The target is a helix-turn-helix domain-containing protein from Streptomyces.

Target sequence: MPAANLEESVCGGYRAGRPAAAGGEALAALLGSTRARVLVHVAADPTATATDLVHRLGVSAATVSQHASVLRRSGLITTRRTGGSVRHAVTSLGHAVLDAHGMDGAR

Starting minibinder: NNEELLEEGELKPTKEQLEVFKKQVIKEAKKVSDEGDEETKELVELIENEEDPEKLEKKMKILIKIVFAKLRERRRARRAARRAAN

Structure prediction before any mutation:
Amino acid sequence: MPAANLEESVCGGYRAGRPAAAGGEALAALLGSTRARVLVHVAADPTATATDLVHRLGVSAATVSQHASVLRRSGLITTRRTGGSVRHAVTSLGHAVLDAHGMDGAR
Amino acid sequence: NNEELLEEGELKPTKEQLEVFKKQVIKEAKKVSDEGDEETKELVELIENEEDPEKLEKKMKILIKIVFAKLRERRRARRAARRAAN
Repeated sequence: MPAANLEESVCGGYRAGRPAAAGGEALAALLGSTRARVLVHVAADPTATATDLVHRLGVSAATVSQHASVLRRSGLITTRRTGGSVRHAVTSLGHAVLDAHGMDGAR
Repeated sequence: NNEELLEEGELKPTKEQLEVFKKQVIKEAKKVSDEGDEETKELVELIENEEDPEKLEKKMKILIKIVFAKLRERRRARRAARRAAN
């Protein structure tokens, strides 16, 4: 029986194998290291709540909120509130930023 | 409840959002370009003067690709210099 934690890791955020948060110097230079990680995680799991991001990123809720606010004002994500939960979605511009970075893949 | 659905209209940046991100992208472009980089300077001027949100977004996507390419070039140059330095 496969380990459930492995499936969660693969499905939750590591599935792409190519989230550019840590290896993406260009993305971090453009957005800031932590903010780039927020964008990458929002893109990897569009169902994640803000609380899920806190746990995955290992930073405070205030930190997630501050970076998400900058991303939202910059047009890279949108934010919706439903029943007390906060969720983010990546815009076409946010996808273009991630796509430009991902095409760079370290070949 | 139209604001809750986050459909195509919510996934496109507004003019105000593009103006905010424009400042960030231009700032980074200037850091990675040198004085002889006329291509980047010309694109930055076009972006600064673009009032159409769709055209602005397209130009910004191009500038982002240029910035990423220049950052790759700088990484490559640093690695080459490290090898040459013994």

Every structure and outcome here is computed by prediction, and none is measured.

The first candidate carries L6F, E10Q and P13F, and computed binding falls sharply. All three sit in the binder's opening loop, where L6 makes no lasting contact, E10 grazes target T78, and P13 rests against target G75 and L93. The variant cannot be placed reliably, so its new contacts are unknown. A bulky ring may fit poorly in the proline's place, but no single substitution can be blamed.

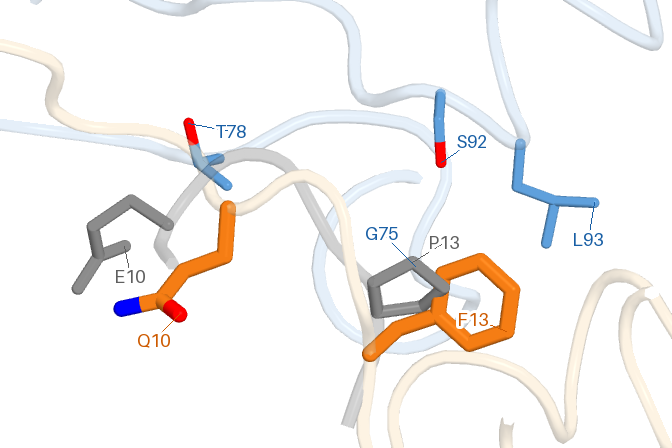
P13F and E10Q laid onto the earlier design's pose near target G75, T78, S92 and L93, with old side chains gray, new ones orange and target residues blue. These views use one predicted model apiece and draw its polar contacts as dashes; a bond that most other predictions lack is treated as absent in the text.

With K61R, in the binder's third helix, computed binding goes up. The lysine lies against target L93 and A96. Arginine keeps the A96 contact and hydrogen bonds to the backbone of target S92, probably helped by its longer reach and extra donors. This candidate becomes the reference, the design against which new substitutions are made and judged.

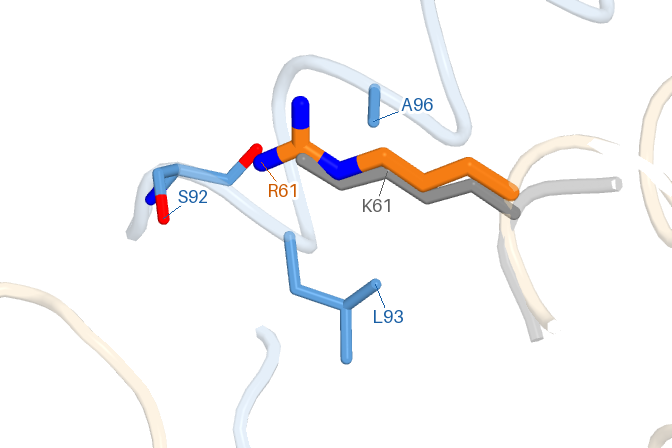
K61R beside target S92, L93 and A96.

Pairing Q17K in the first helix with E57Q in the third lowers computed binding. K17 still touches target R73 and G75, but lacks the glutamine's hydrogen bond to the backbone of target R72 and brings positive charge toward those arginines. Q57 retains the bond to target S92, while binder R61 loses its own. Either substitution could be responsible, and neither is kept.

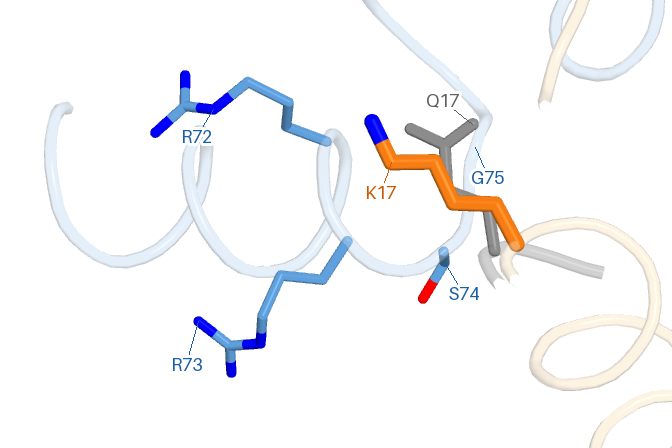
Q17K with target R72, R73, S74 and G75.

Next come V25F, E28M and R61Y, and computed binding again goes down. In the first helix, F25 makes fuller contact with target L30, and M28 adds target A29. Y61 trades the bond to the target's S92 backbone for one to its D99, and the binder shifts position. Losing the arginine may matter, but the added contacts do not explain the decline.

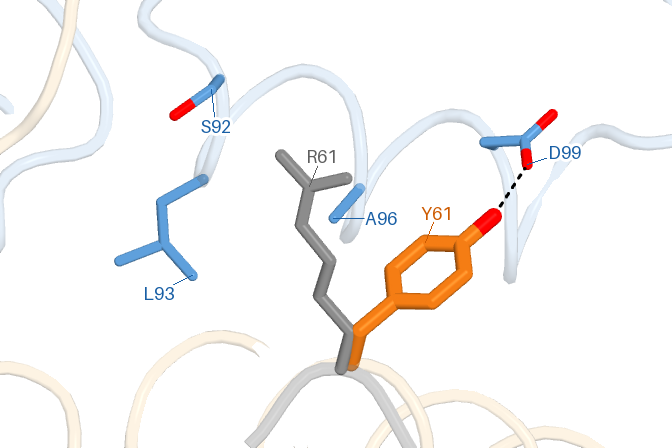
R61Y with target S92, L93, A96 and D99.

L11P on its own leaves computed binding about level. This loop residue hydrogen bonds to target S92, backbone to backbone, and proline preserves that bond and the contact with target T78 while adding T91. Having no amide hydrogen, proline can only take part through its carbonyl. The reference stays as it is.

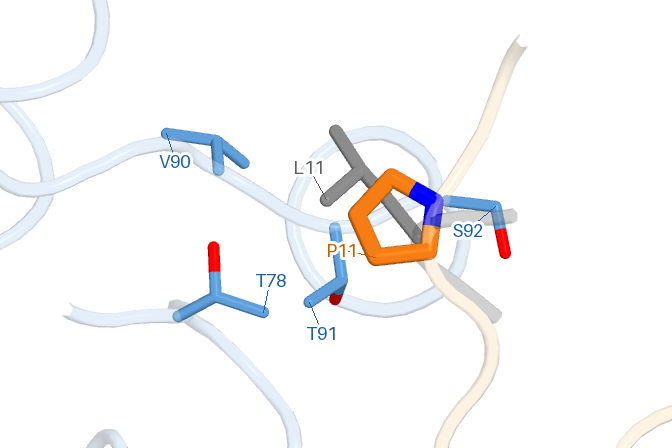
L11P against target T78, V90, T91 and S92.

Combining E28D, F68I and L71A sends computed binding steeply down. Binder F68, in the third helix, spans a largely nonpolar patch of target A26, L27, L30, V97, A100 and H101, of which isoleucine reaches only A26 and A100. A71 loses the leucine's contact with target A26, whereas D28 still meets target L30. Thinner coverage of the patch is the likely cost, though it cannot be divided between positions 68 and 71.

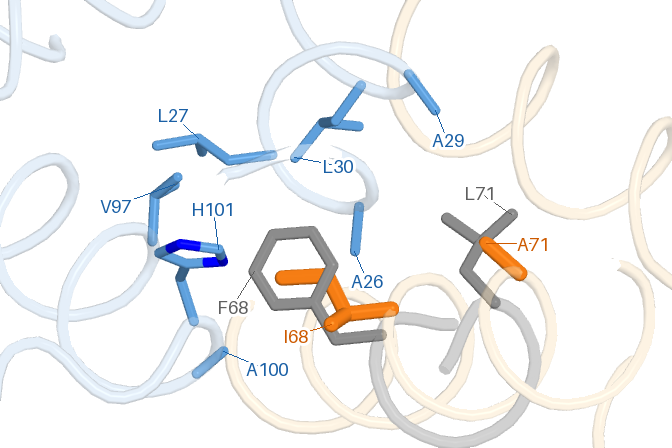
F68I and L71A over target A26, L27, L30, V97, A100 and H101.

L11P returns alongside L71K and R75I, and computed binding rises. P11 keeps its backbone bond, and K71 touches target A26 as the leucine did. Further along the third helix, R75 sits close to the like-charged target R18, whereas I75 settles against target A22, E25 and A26. Exchanging repulsion for packing is a plausible explanation, especially as L11P alone changed little, but R75I is not isolated from L71K. All three enter the reference.

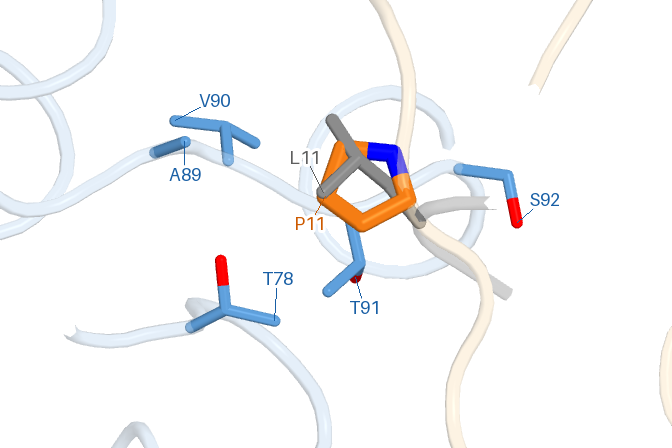
L11P beside target T78, A89, V90, T91 and S92.

Computed binding also goes up with F68L. Leucine gives up target L27 and V97 but holds A26, L30, A100 and H101. Meanwhile binder F21 gains target L31, and binder K71 gains target A29. The smaller side chain may let its neighbours settle closer while still covering much of the patch, and it is carried forward.

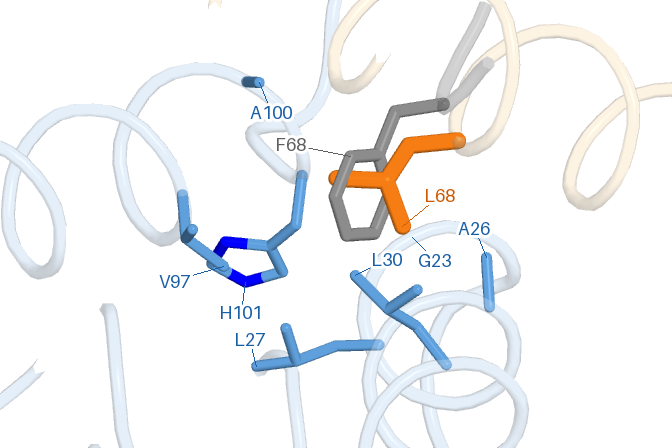
F68L with target A26, L27, L30, V97, A100 and H101.

Q17E makes little difference to computed binding. Glutamate stays against target R73 and G75 but loses the hydrogen bond to the target's R72 backbone. Either that bond is worth little or a negative charge near the arginines compensates, so its loss alone is a doubtful explanation for the earlier Q17K pairing. The reference keeps Q17.

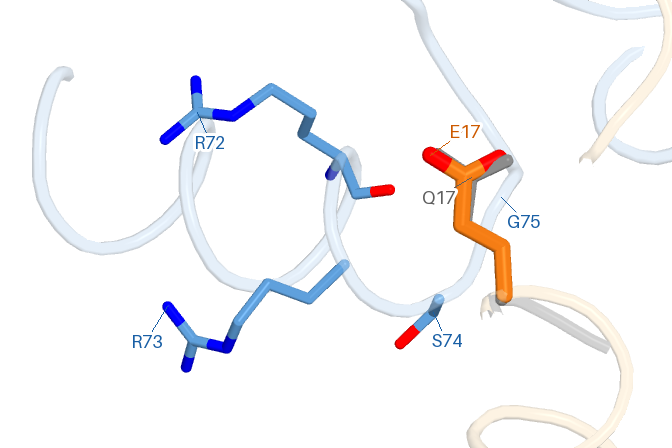
Q17E next to target R72, R73, S74 and G75.

When V20D and I75Y are made together, computed binding drops a long way. D20, in the first helix, forms a salt bridge with target R73 but loses the valine's contact with target S74. Y75 hydrogen bonds to target E25 and leaves A26, and binder R76 loses its salt bridge to target D104. The new polar contacts apparently fail to repay what is lost, though each substitution's share is unknown.

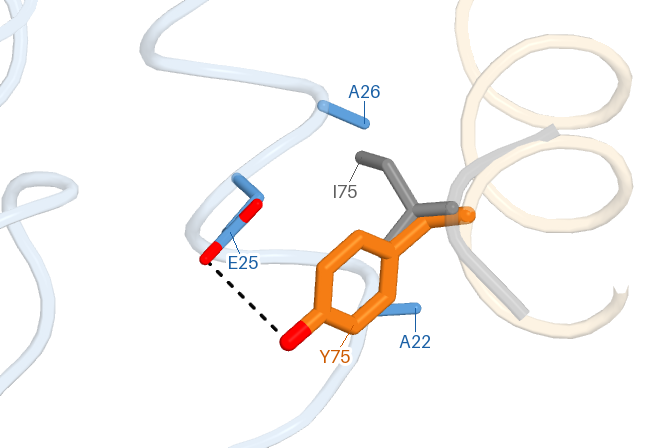
I75Y with target A22, E25 and A26.

For V20H, computed binding holds roughly steady. Histidine still touches target R73 and now hydrogen bonds to S74. Elsewhere, binder R61 gains contacts with target S92 and L93, while binder P11 loses its backbone bond to S92. These shifts may offset one another. Position 20 seems to tolerate a polar ring, but the reference retains valine.

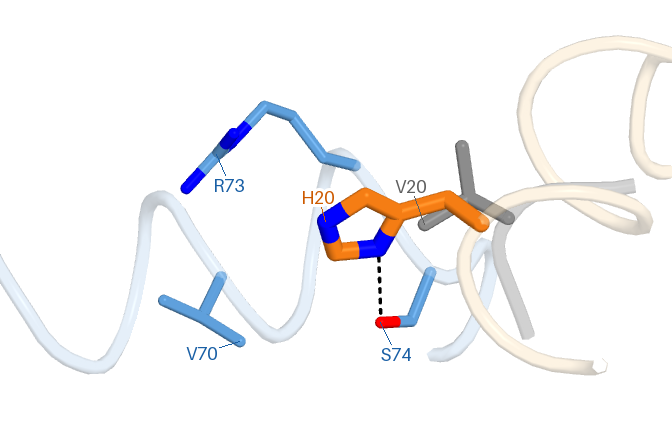
V20H near target V70, R73 and S74.

I75F brings computed binding down. The ring touches target E25, A26 and A29 but leaves A22. The neighbouring binder arginines also suffer: R76 and R78 lose salt bridges to target D104 and E25 respectively, and R79 loses its bond to the target's A20 backbone. An aromatic side chain is probably too bulky for this end of the helix to seat well, which would also fit I75Y.

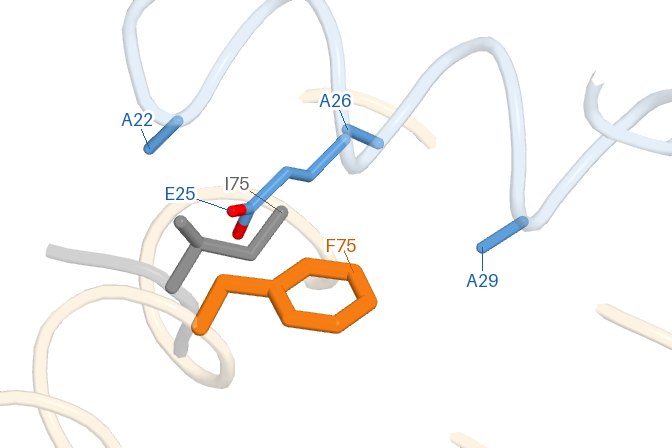
I75F against target A22, E25, A26 and A29.

With R79K, near the end of the third helix, computed binding declines. Arginine both pairs with target E25 and hydrogen bonds to the backbone of target A20, while lysine keeps only the salt bridge. Charge alone seems insufficient here, presumably because the branched guanidinium group can serve both partners at once. R79 stays.

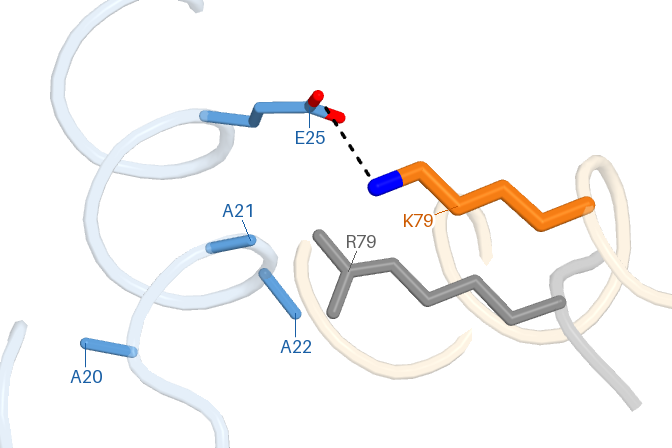
R79K with target A20, A21, A22 and E25.

K22A and V25L, both in the first helix, raise computed binding. Position 22 has no lasting target contact before or after, and L25 only brushes target L30. Elsewhere, binder E57 gains a bond to the target's L93 backbone and binder K71 reaches target L30. The direct contacts explain little, though alanine and leucine both favor helices and may help position the others. The pair joins the reference.

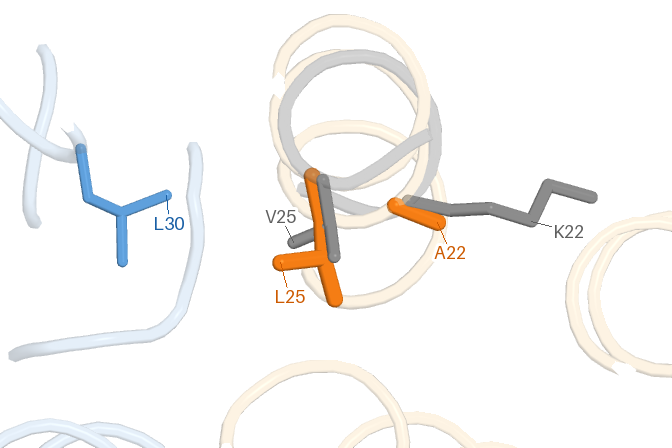
V25L and K22A, with target L30.

Under I75S, computed binding falls heavily. Serine hydrogen bonds to target E25 but gives up the isoleucine's packing against target A22, E25 and A26, and binder R72 loses touch with target A22 as well. Taken with the aromatic variants, this suggests that the site suits a medium-sized aliphatic side chain, for which a hydrogen bond is a poor replacement.

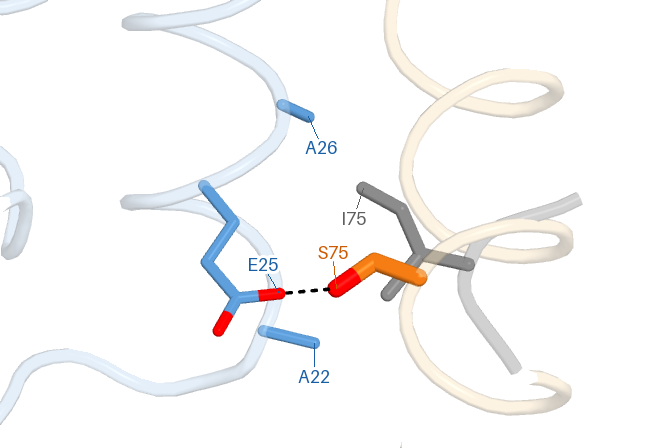
I75S beside target A22, E25 and A26.

K12Q with L68F leaves computed binding essentially unchanged. In the loop, Q12 hydrogen bonds to target S92, which the lysine only skims. F68 recovers target L27 and V97, while binder K71 loses target A29. Since leucine did better than phenylalanine earlier, Q12 may be offsetting a cost, or the preference may depend on the surrounding residues. Neither substitution is adopted.

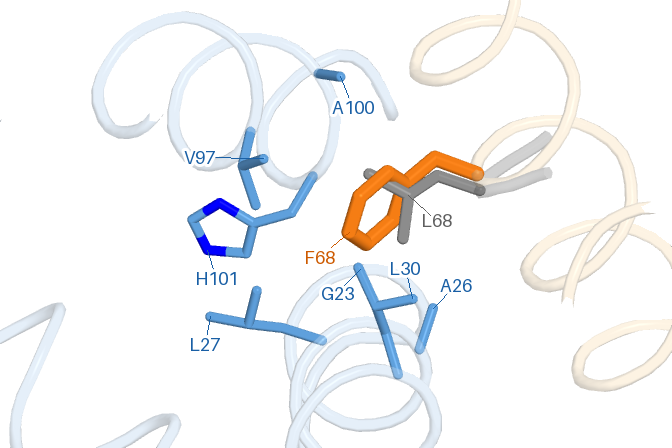
L68F over target A26, L27, L30, V97, A100 and H101.

E28D by itself moves computed binding very little. The shorter acid still touches target L30. Binder Q24 loses its bond to the backbone of that residue, and binder L18 gains contact with target L93. This tolerance suggests that the steep fall with E28D, F68I and L71A came mainly from the third helix. The reference keeps E28.

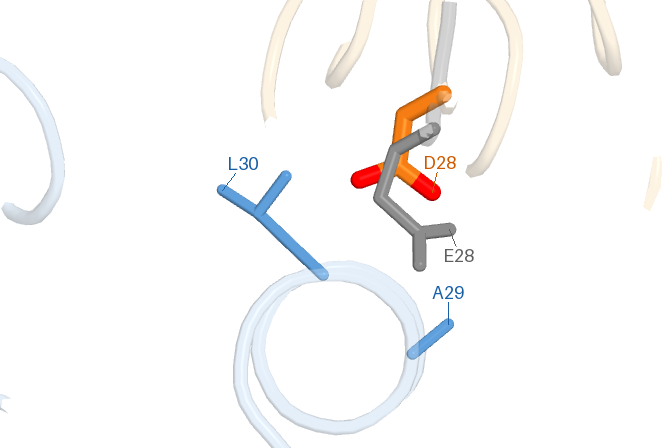
E28D next to target A29 and L30.

The best design is the reference reached with K22A and V25L, which also carries L11P, K61R, F68L, L71K and R75I. Its interface is confidently modelled, and its computed binding is far above that of the starting design.

Final sequence: NNEELLEEGEPKPTKEQLEVFAKQLIKEAKKVSDEGDEETKELVELIENEEDPEKLEKKMRILIKIVLAKKRERIRARRAARRAAN

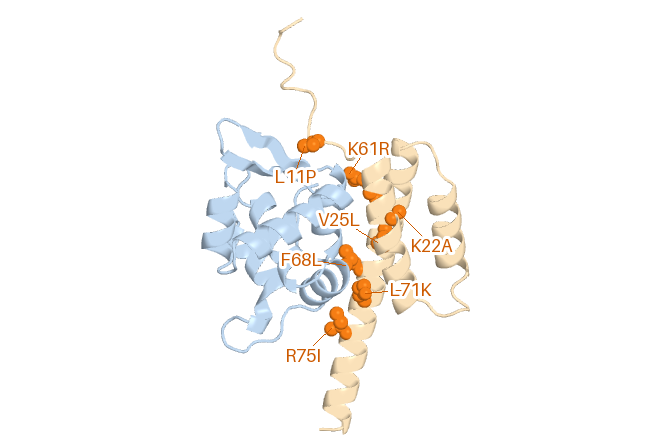
The final complex, with the target pale blue, the binder pale orange and side chains that differ from the start as orange spheres.

The predictions favor a binder whose third helix covers the target's nonpolar surface with side chains of well-matched size. Position 68 suits leucine, or in some settings phenylalanine, over target A26, L30, A100 and H101. Position 71 accommodates a long side chain such as lysine beside target A26, and position 75 favors isoleucine against target A22, E25 and A26. Arginine is preferred to lysine at 61 and 79, where it reaches the backbone of target S92 and A20 respectively.

The rest of the modelled interface rests on binder F21, never varied, among target L31, L76, L93 and V97, and on the loop, with P11 bonded to target S92 and P13 against target G75 and L93. There is more latitude at binder position 17 (glutamine or glutamate), 20 (valine or histidine) and 28 (either acid). The predictions argue against aromatic or small polar residues at 75, against trimming 68 and 71 together, and, less certainly, against bulky rings in the loop or positive charge near the target's arginines.